The binder covers a mostly helical face of a phosphopantetheine-binding protein from an unclassified Crossiella. Isoleucine, methionine, leucine, valine and alanine side chains form a nonpolar patch there, with charged residues around it. The binder is a nanobody, numbered sequentially along its chain rather than by an antibody scheme. Every structure here is computed, and each verdict rests on a predicted score for the interface, not a measured affinity.

Target sequence: MEMVWDARFEALLRDALDGLPEDAPLTGQAELAALGLSSIRAMALLVALEREFDVEFDVEELDADMFTSPDSLWHALSGLMSTASH

Starting nanobody: QVQLVESGGGVVQAGGSLRLSCAASGSDYPIDVMAWYRQAPGNVRRLVAAISTGGGLINYEDSVRGRFTISRDNAENTVSLQMNSLKPEDTAIYYCNVAANVRGVRRLEESWGQGTQVTVSS

Here is the predicted structure of the unmutated complex.
């Protein structure tokens, strides 16, 4: 099932990828590593997400699985946004 | 654009230590991540360590965890790699790498240094 994510999230994620054509769809289960999300790109993406969504990722809470797909990353980000709003 | 100046490489005995440094200058945009990669003879370039400029995010390759420490100085846009307990398999060219999300550009920007040789003799 495809999650519905914020357009800002998709834009930042696409900026970090290297293997996805500009007009190609980004599915929730796409393998981000296969789309060019290298270690430094993943980290720069987190910095951009922190800035855009006013959240802080905890180094000790980072799970390698969160970078598996757009759905997994959005799920992690959404959790942080829910906590910050309270 | 971005100029990366690496220093600190050299030859050391196994068990020894080295400190690498990389200064970034000439950037028209804030640098978001600074990192060290290495390339051993006959192998591909691989991440060693990365740090966000805020310092809240740090990542290490498993083989260096506990032995290497990455740090940064935001005032001087400098990243360092303290390498302790060096092993012959750490022998490689070490490259400084920076990445930034440039406002108004729809792709991540990366820059690379020229590399500095580290040789660990047994």
């Amino acid at each position: 099932m495809e999650m519905v994510w914020d357009a800002r999230f998709e834009a930042l994620l696409r900026d970090a990828l290297d293997g996805l054509p500009e007009d190609a769809p980004l599915t929730g289960q796409a393998e981000l590593a296969a789309l060019g999300l290298s270690s430094i790109r993943a980290m720069a993406l987190l910095v951009a997400l922190e800035r855009e969504f006013d959240v802080e990722f905890d180094v000790e809470e980072l799970d390698a699985d969160m970078f598996t797909s757009p759905d997994s990353l959005w799920h992690a980000l959404s959790g942080l946004m829910s906590t910050a709003s309270h | 654009q971005v100029q990366l100046v690496e220093s600190g490489g050299g030859v050391v005995q196994a068990g020894g230590s080295l400190r690498l440094s990389c200064a970034a200058s000439g950037s028209d945009y804030p640098i978001d991540v600074m990192a060290w990669y290495r390339q051993a003879p006959g192998n591909v370039r691989r991440l060693v360590a990365a740090i966000s400029t805020g310092g809240g995010l740090i990542n290490y390759e498993d083989s260096v965890r506990g032995r290497f420490t990455i740090s940064r100085d935001n005032a001087e846009n400098t990243v360092s790699l303290q390498m302790n307990s060096l092993k012959p398999e750490d022998t490689a060219i070490y490259y400084c790498n920076v990445a930034a999300n440039v406002r108004g550009v729809r792709r991540l920007e990366e820059s690379w240094g020229q590399g500095t040789q580290v040789t660990v003799s047994s």

At the outset, the binder's V33 in CDR1 lies against target I40, M43 and A44, while its D32 and E110 form salt bridges with target R51 and R41. Mutations are always in the binder, and each variant is built on and compared with the working design, the best so far.

What does S52G/N101P/L108V do? In CDR2, S52 grazes target M43 and V47. In CDR3, N101 hydrogen-bonds to the backbone of target A44, while L108 packs against target R41 and A44 and shares a backbone hydrogen bond with D15.

Prediction: The variant scores about level with the starting design, which stays. P101 has no steady contact, while V108 keeps the D15 bond, touches target A16 and bonds to R41 through its backbone. Gains may offset losses.

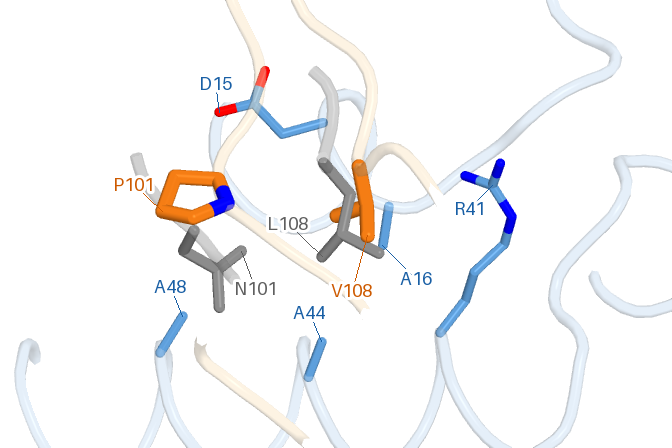
L108V and N101P near target D15, A16, R41 and A44, with old side chains gray, new ones orange and target residues blue. In every panel, a dashed line is a polar contact in that particular model; the text goes by what most predictions agree on, which may be fewer bonds.

How does L57P fare, given that this CDR2 leucine rests on target L46 and F57?

Prediction: The score hardly moves. Proline loses both contacts, but binder L47 and I58 now reach target M43, a rearrangement that may compensate.

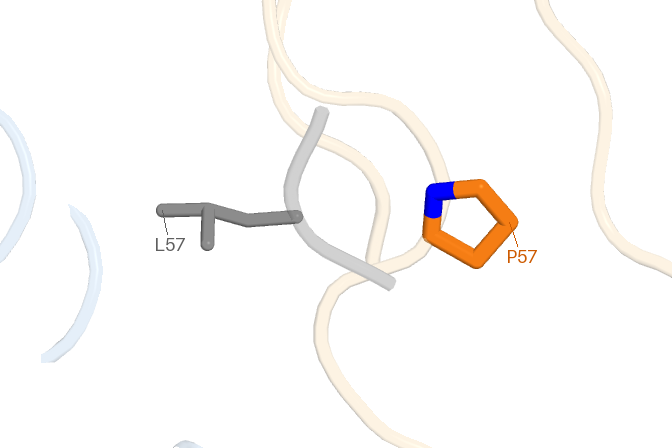
L57P, with the old binder laid onto the new pose.

What follows from N59R, where the CDR2 asparagine only brushes target M43?

Prediction: It ties with the working design. The longer arginine packs on M43 but gains no salt bridge, so its charge seems to go unused.

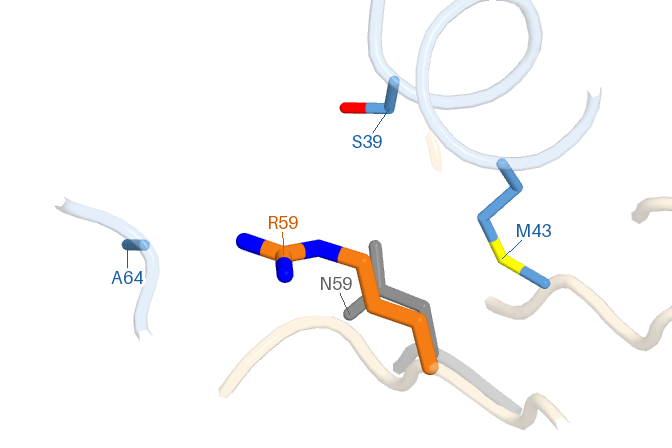
N59R near target S39, M43 and A64.

What about I51Y/S52G/L57Y, all in CDR2? I51 and S52 make glancing contact with target M43, S52 also with V47, and L57 lies on target L46 and F57.

Prediction: This variant scores far below the working design and has no reliable docking arrangement. The two bulky rings may be hard to fit, but the mutations cannot be judged separately here.

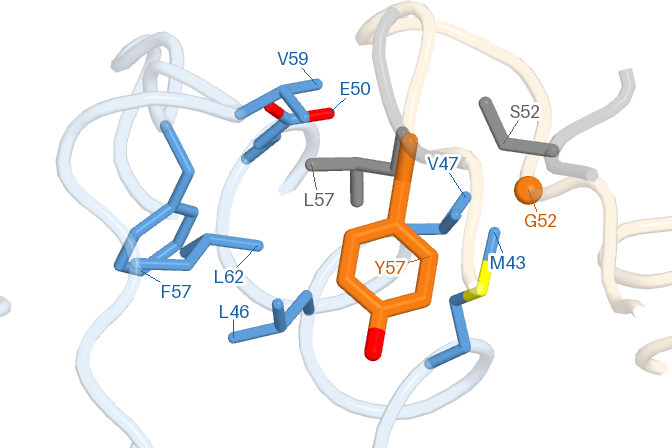
L57Y and S52G laid onto the earlier pose, near target M43, L46, V47 and F57.

How does I51F compare, with a ring replacing the isoleucine that skims target M43?

Prediction: The two score about the same. F51 also just skims M43, so the position appears to tolerate a nonpolar ring without profiting from it.

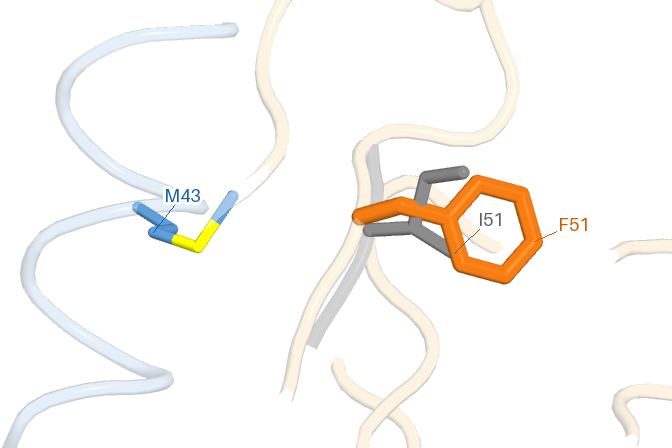
I51F beside target M43.

And I51Y alone, at that same light contact with target M43?

Prediction: It scores below the working design, with no dependable pose. Since phenylalanine is tolerated, the hydroxyl is the likely problem, perhaps because it disturbs the nanobody's own packing. It may also explain part of the I51Y/S52G/L57Y result.

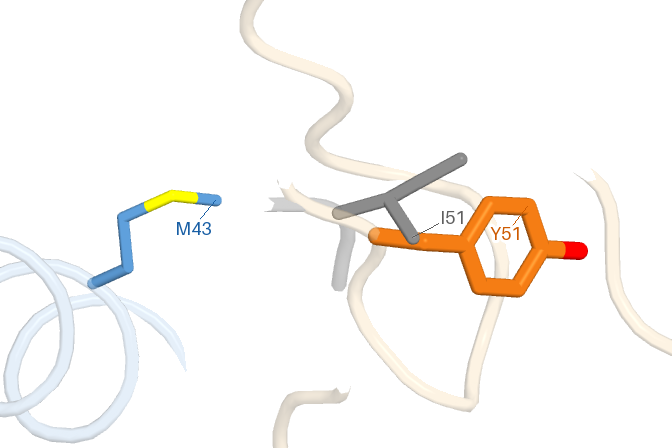
I51Y beside target M43.

What comes of V98L in CDR3, where valine makes marginal contact with target I40?

Prediction: No real difference emerges. Leucine has no steady target contact, suggesting that its extra carbon adds nothing to the interface.

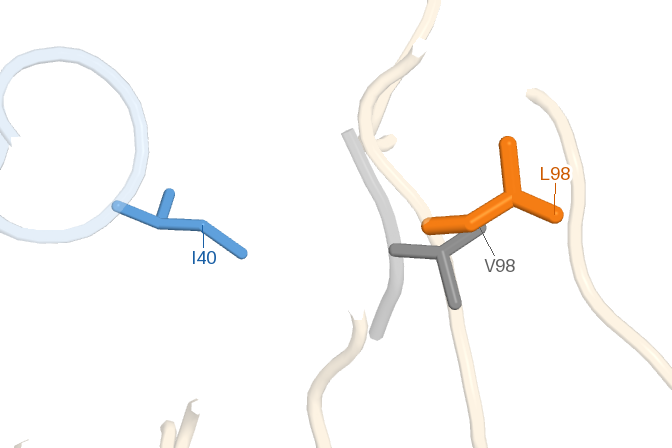
V98L near target I40.

What happens with G56R, at a CDR2 glycine just within reach of target V59?

Prediction: The variant scores above the working design and replaces it. R56 forms a salt bridge with target E50, packs against E56 and hydrogen-bonds to the backbone of F57. A long, positive side chain plausibly suits this acidic edge, which glycine cannot reach.

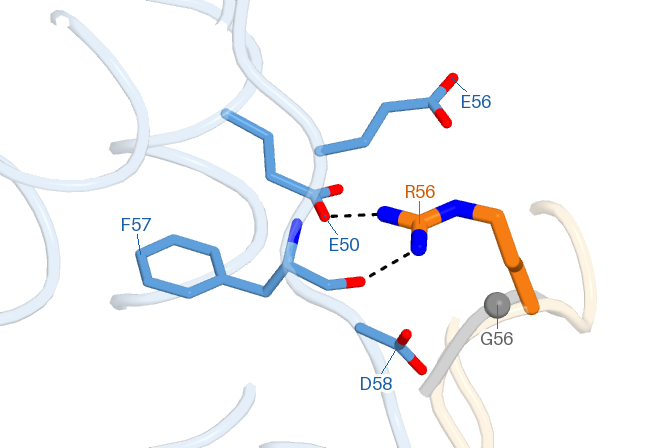
G56R with target E50, E56, F57 and D58.

What is the effect of R107G, given that this CDR3 arginine scarcely meets target D15?

Prediction: The score holds roughly steady, and the arginine stays. The loop trades hydrogen bonds: binder N101 switches from the backbone of target A44 to that of L12, and G104 replaces L108 in bonding to target D15. The R107 side chain seems dispensable.

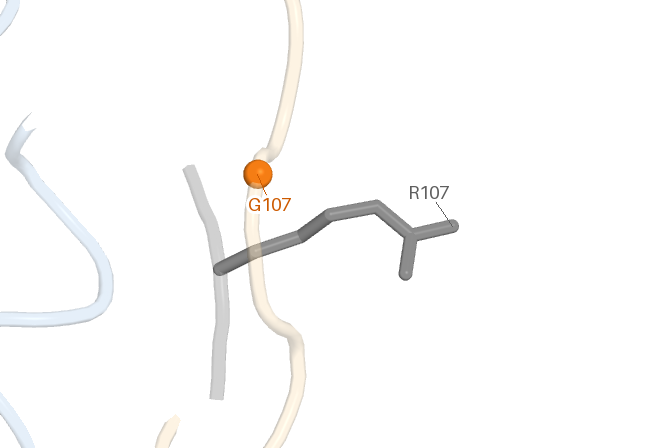
R107G, with the old binder laid onto the new pose.

Where does R56Y/L57G/R107K land? R56 engages target E50, E56 and F57, L57 packs on target L46, and R107 grazes target D15.

Prediction: Far below the working design, and without a trustworthy pose. Removing a salt bridge and its nonpolar neighbour together could loosen CDR2, though no single mutation can be blamed.

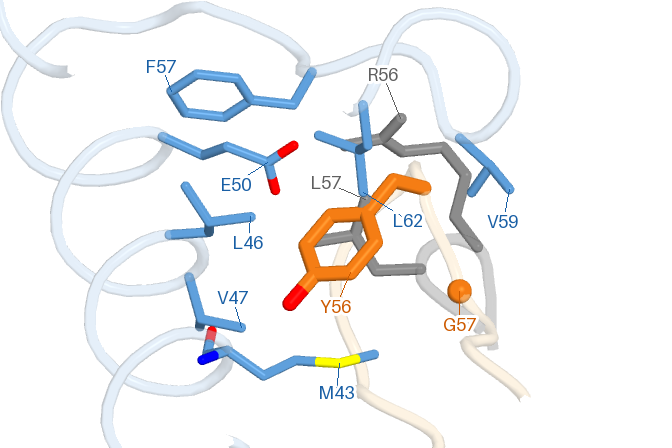
R56Y and L57G laid onto the earlier pose, near target L46, E50 and F57.

How does L57M perform in place of the leucine touching target L46?

Prediction: It scores on a par with the working design and is set aside. The flexible methionine spreads over target M43, L46, V47, E50 and V59, so a wider footprint need not improve the score.

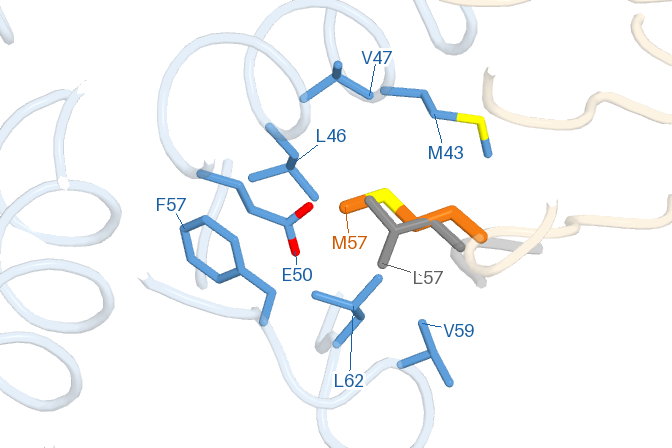
L57M among target M43, L46, V47, E50 and V59.

What does R106W do to CDR3, where the arginine forms a salt bridge with target D15?

Prediction: The score falls below that of the working design. Tryptophan packs against target D15, A16, A44, L45 and A48, but the salt bridge goes, as do the hydrogen bonds from binder N101 to target A44 and from L108 to D15. The large ring probably displaces the loop at too high a cost.

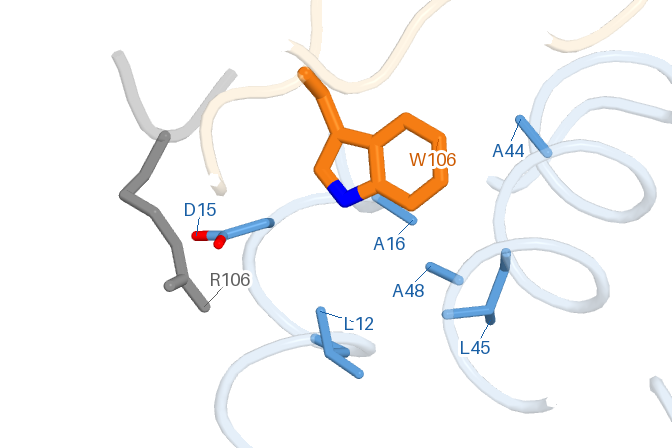
R106W near target D15, A16, A44, L45 and A48, with the old binder laid onto the new pose.

What about N101Y, replacing the asparagine that bonds to the backbone of target A44?

Prediction: Scoring above the working design, it is carried forward alongside G56R. Y101 packs on target L12, A44, L45 and A48 and hydrogen-bonds to the L12 backbone. A ring with a polar tip appears to suit this nonpolar patch. Binder R106 also gains a salt bridge with target E52, while L108 loses its bond to D15.

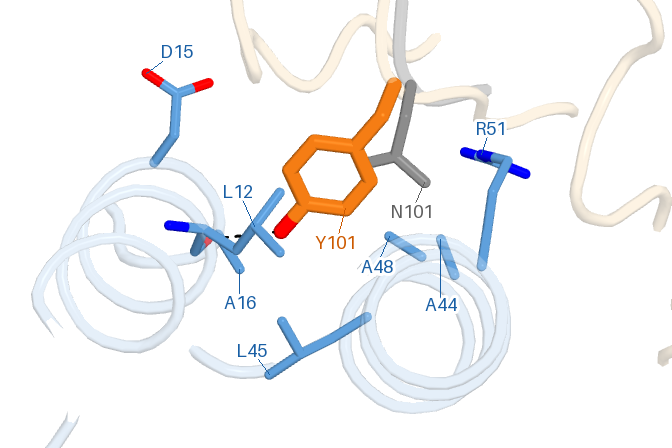
N101Y among target L12, A44, L45 and A48.

How does S52G fare alone, removing the serine that brushes target M43 and V47?

Prediction: The score is essentially unchanged. Glycine keeps the same faint contacts, so the serine hydroxyl seems unimportant. Binder R103 and R106 lose their packing on target R51 and R8 at no evident cost.

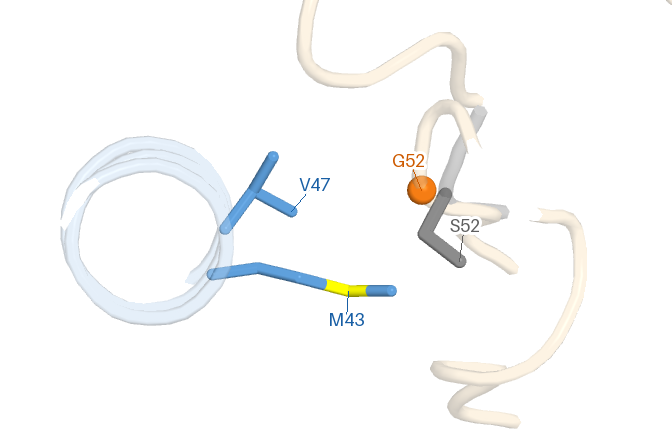
S52G beside target M43 and V47.

What follows from Y101F, where the tyrosine packs on target L12, A44, L45 and A48 and bonds to the L12 backbone?

Prediction: This variant scores below the working design. Phenylalanine keeps the packing and adds target D15 and A16, but cannot make the hydrogen bond. As the hydroxyl is the only chemical difference, it probably anchors the ring.

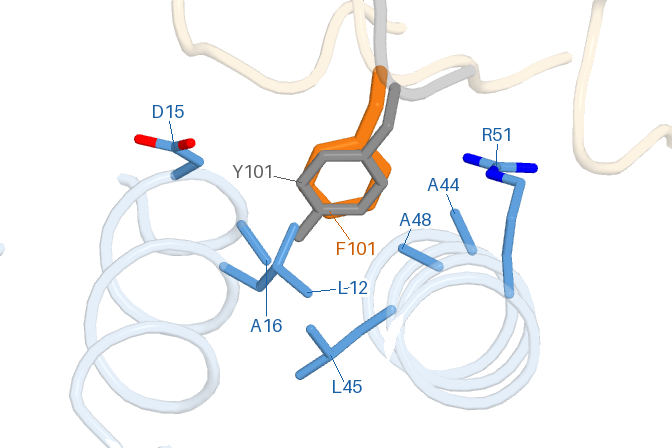
Y101F among target L12, D15, A16, A44, L45 and A48.

How does R56L/I58Y/N97Y compare? R56 holds target E50, E56 and F57, its neighbour I58 grazes target M43, and N97 in CDR3 packs on target I40.

Prediction: It comes out about even and is not kept. L56 loses the salt bridge, the tyrosines touch what their predecessors did, and binder S52 and L57 gain packing on target M43. The contacts do not clearly explain why losing R56 costs so little here.

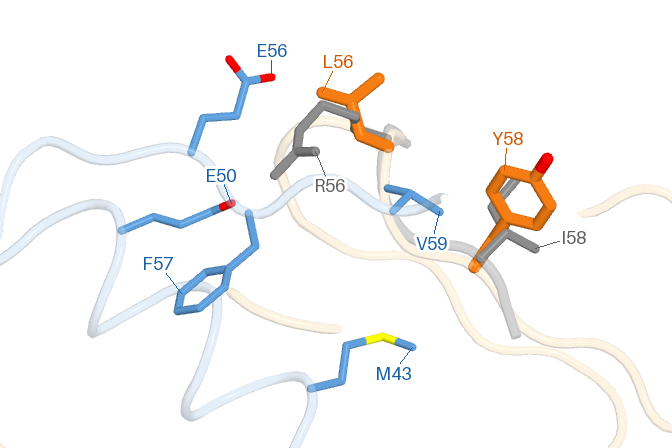
R56L and I58Y near target M43, E50, E56 and V59.

What does I58L change, at the isoleucine lightly touching target M43?

Prediction: It scores neither above nor below the working design to any clear degree. Leucine makes no steady contact, so this position looks peripheral.

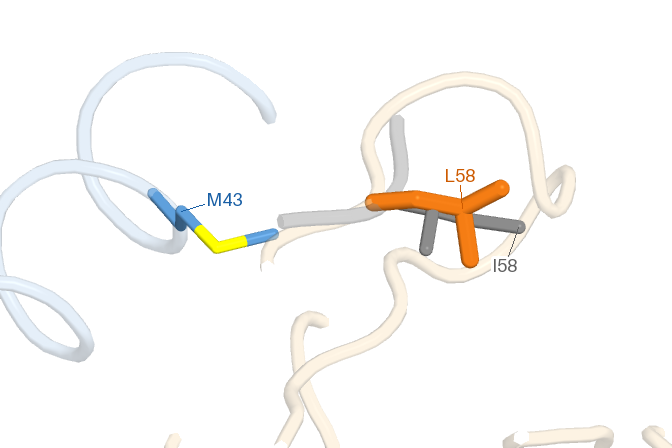
I58L near target M43.

What comes of L57M/A99L/R107G? In the working design, L57 packs on target L46 and V59, A99 in CDR3 on target I40, and R107 on target D15.

Prediction: The combination scores above the working design and takes its place. M57 lies on target M43 and L46, L99 covers I40, R41 and A44, and the G107 backbone hydrogen-bonds to D15, which also regains its salt bridge with binder R106. L57M and R107G were each neutral on an earlier design, hinting that the larger L99 helps, but A99L is never tested alone and the three may cooperate.

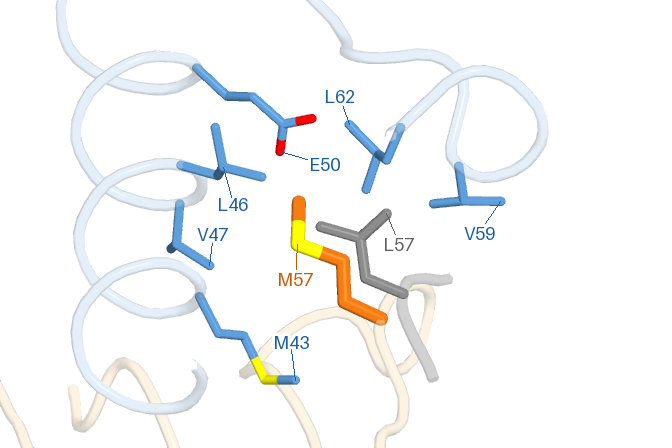
L57M near target M43, L46 and V47.

The best design overall carries G56R/L57M/A99L/N101Y/R107G. It scores far above the start, with a confidently predicted interface.

Final nanobody: QVQLVESGGGVVQAGGSLRLSCAASGSDYPIDVMAWYRQAPGNVRRLVAAISTGGRMINYEDSVRGRFTISRDNAENTVSLQMNSLKPEDTAIYYCNVLAYVRGVRGLEESWGQGTQVTVSS

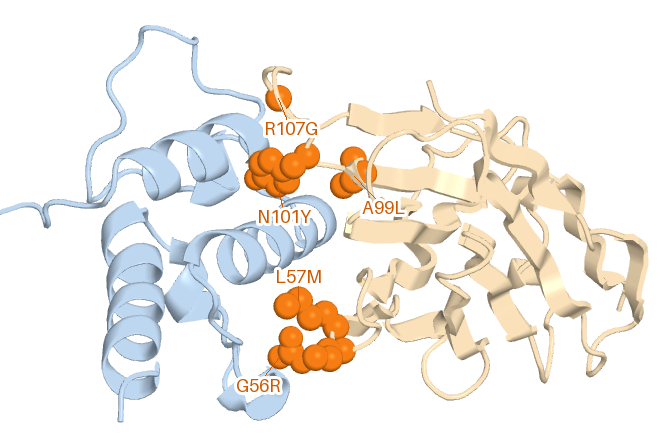
The final complex, with the target pale blue, the binder pale orange and side chains that differ from the start as orange spheres.

The predictions favor nonpolar cover for the target's I40, M43, A44 and L46, supplied here by binder V33, A50, M57 and L99. They favor tyrosine at binder position 101, with its ring on target L12, A44, L45 and A48 and its hydroxyl available to the L12 backbone. Around the edge they favor complementary charges: binder R56 against target E50, although one combination does as well without it, R106 against target D15, and D32 against target R51, a pairing never varied. The backbone at binder positions 107 and 108 adds hydrogen bonds to target D15.

The same predictions argue against tyrosine at binder position 51, tryptophan at 106, phenylalanine in place of Y101, and the combination R56Y/L57G/R107K. The single swaps tried at binder positions 52, 57, 58, 59, 98 and 107 make little difference. Extra packing alone is a poor guide on this target: the single mutations that raise the score pair it with a salt bridge or a hydrogen bond.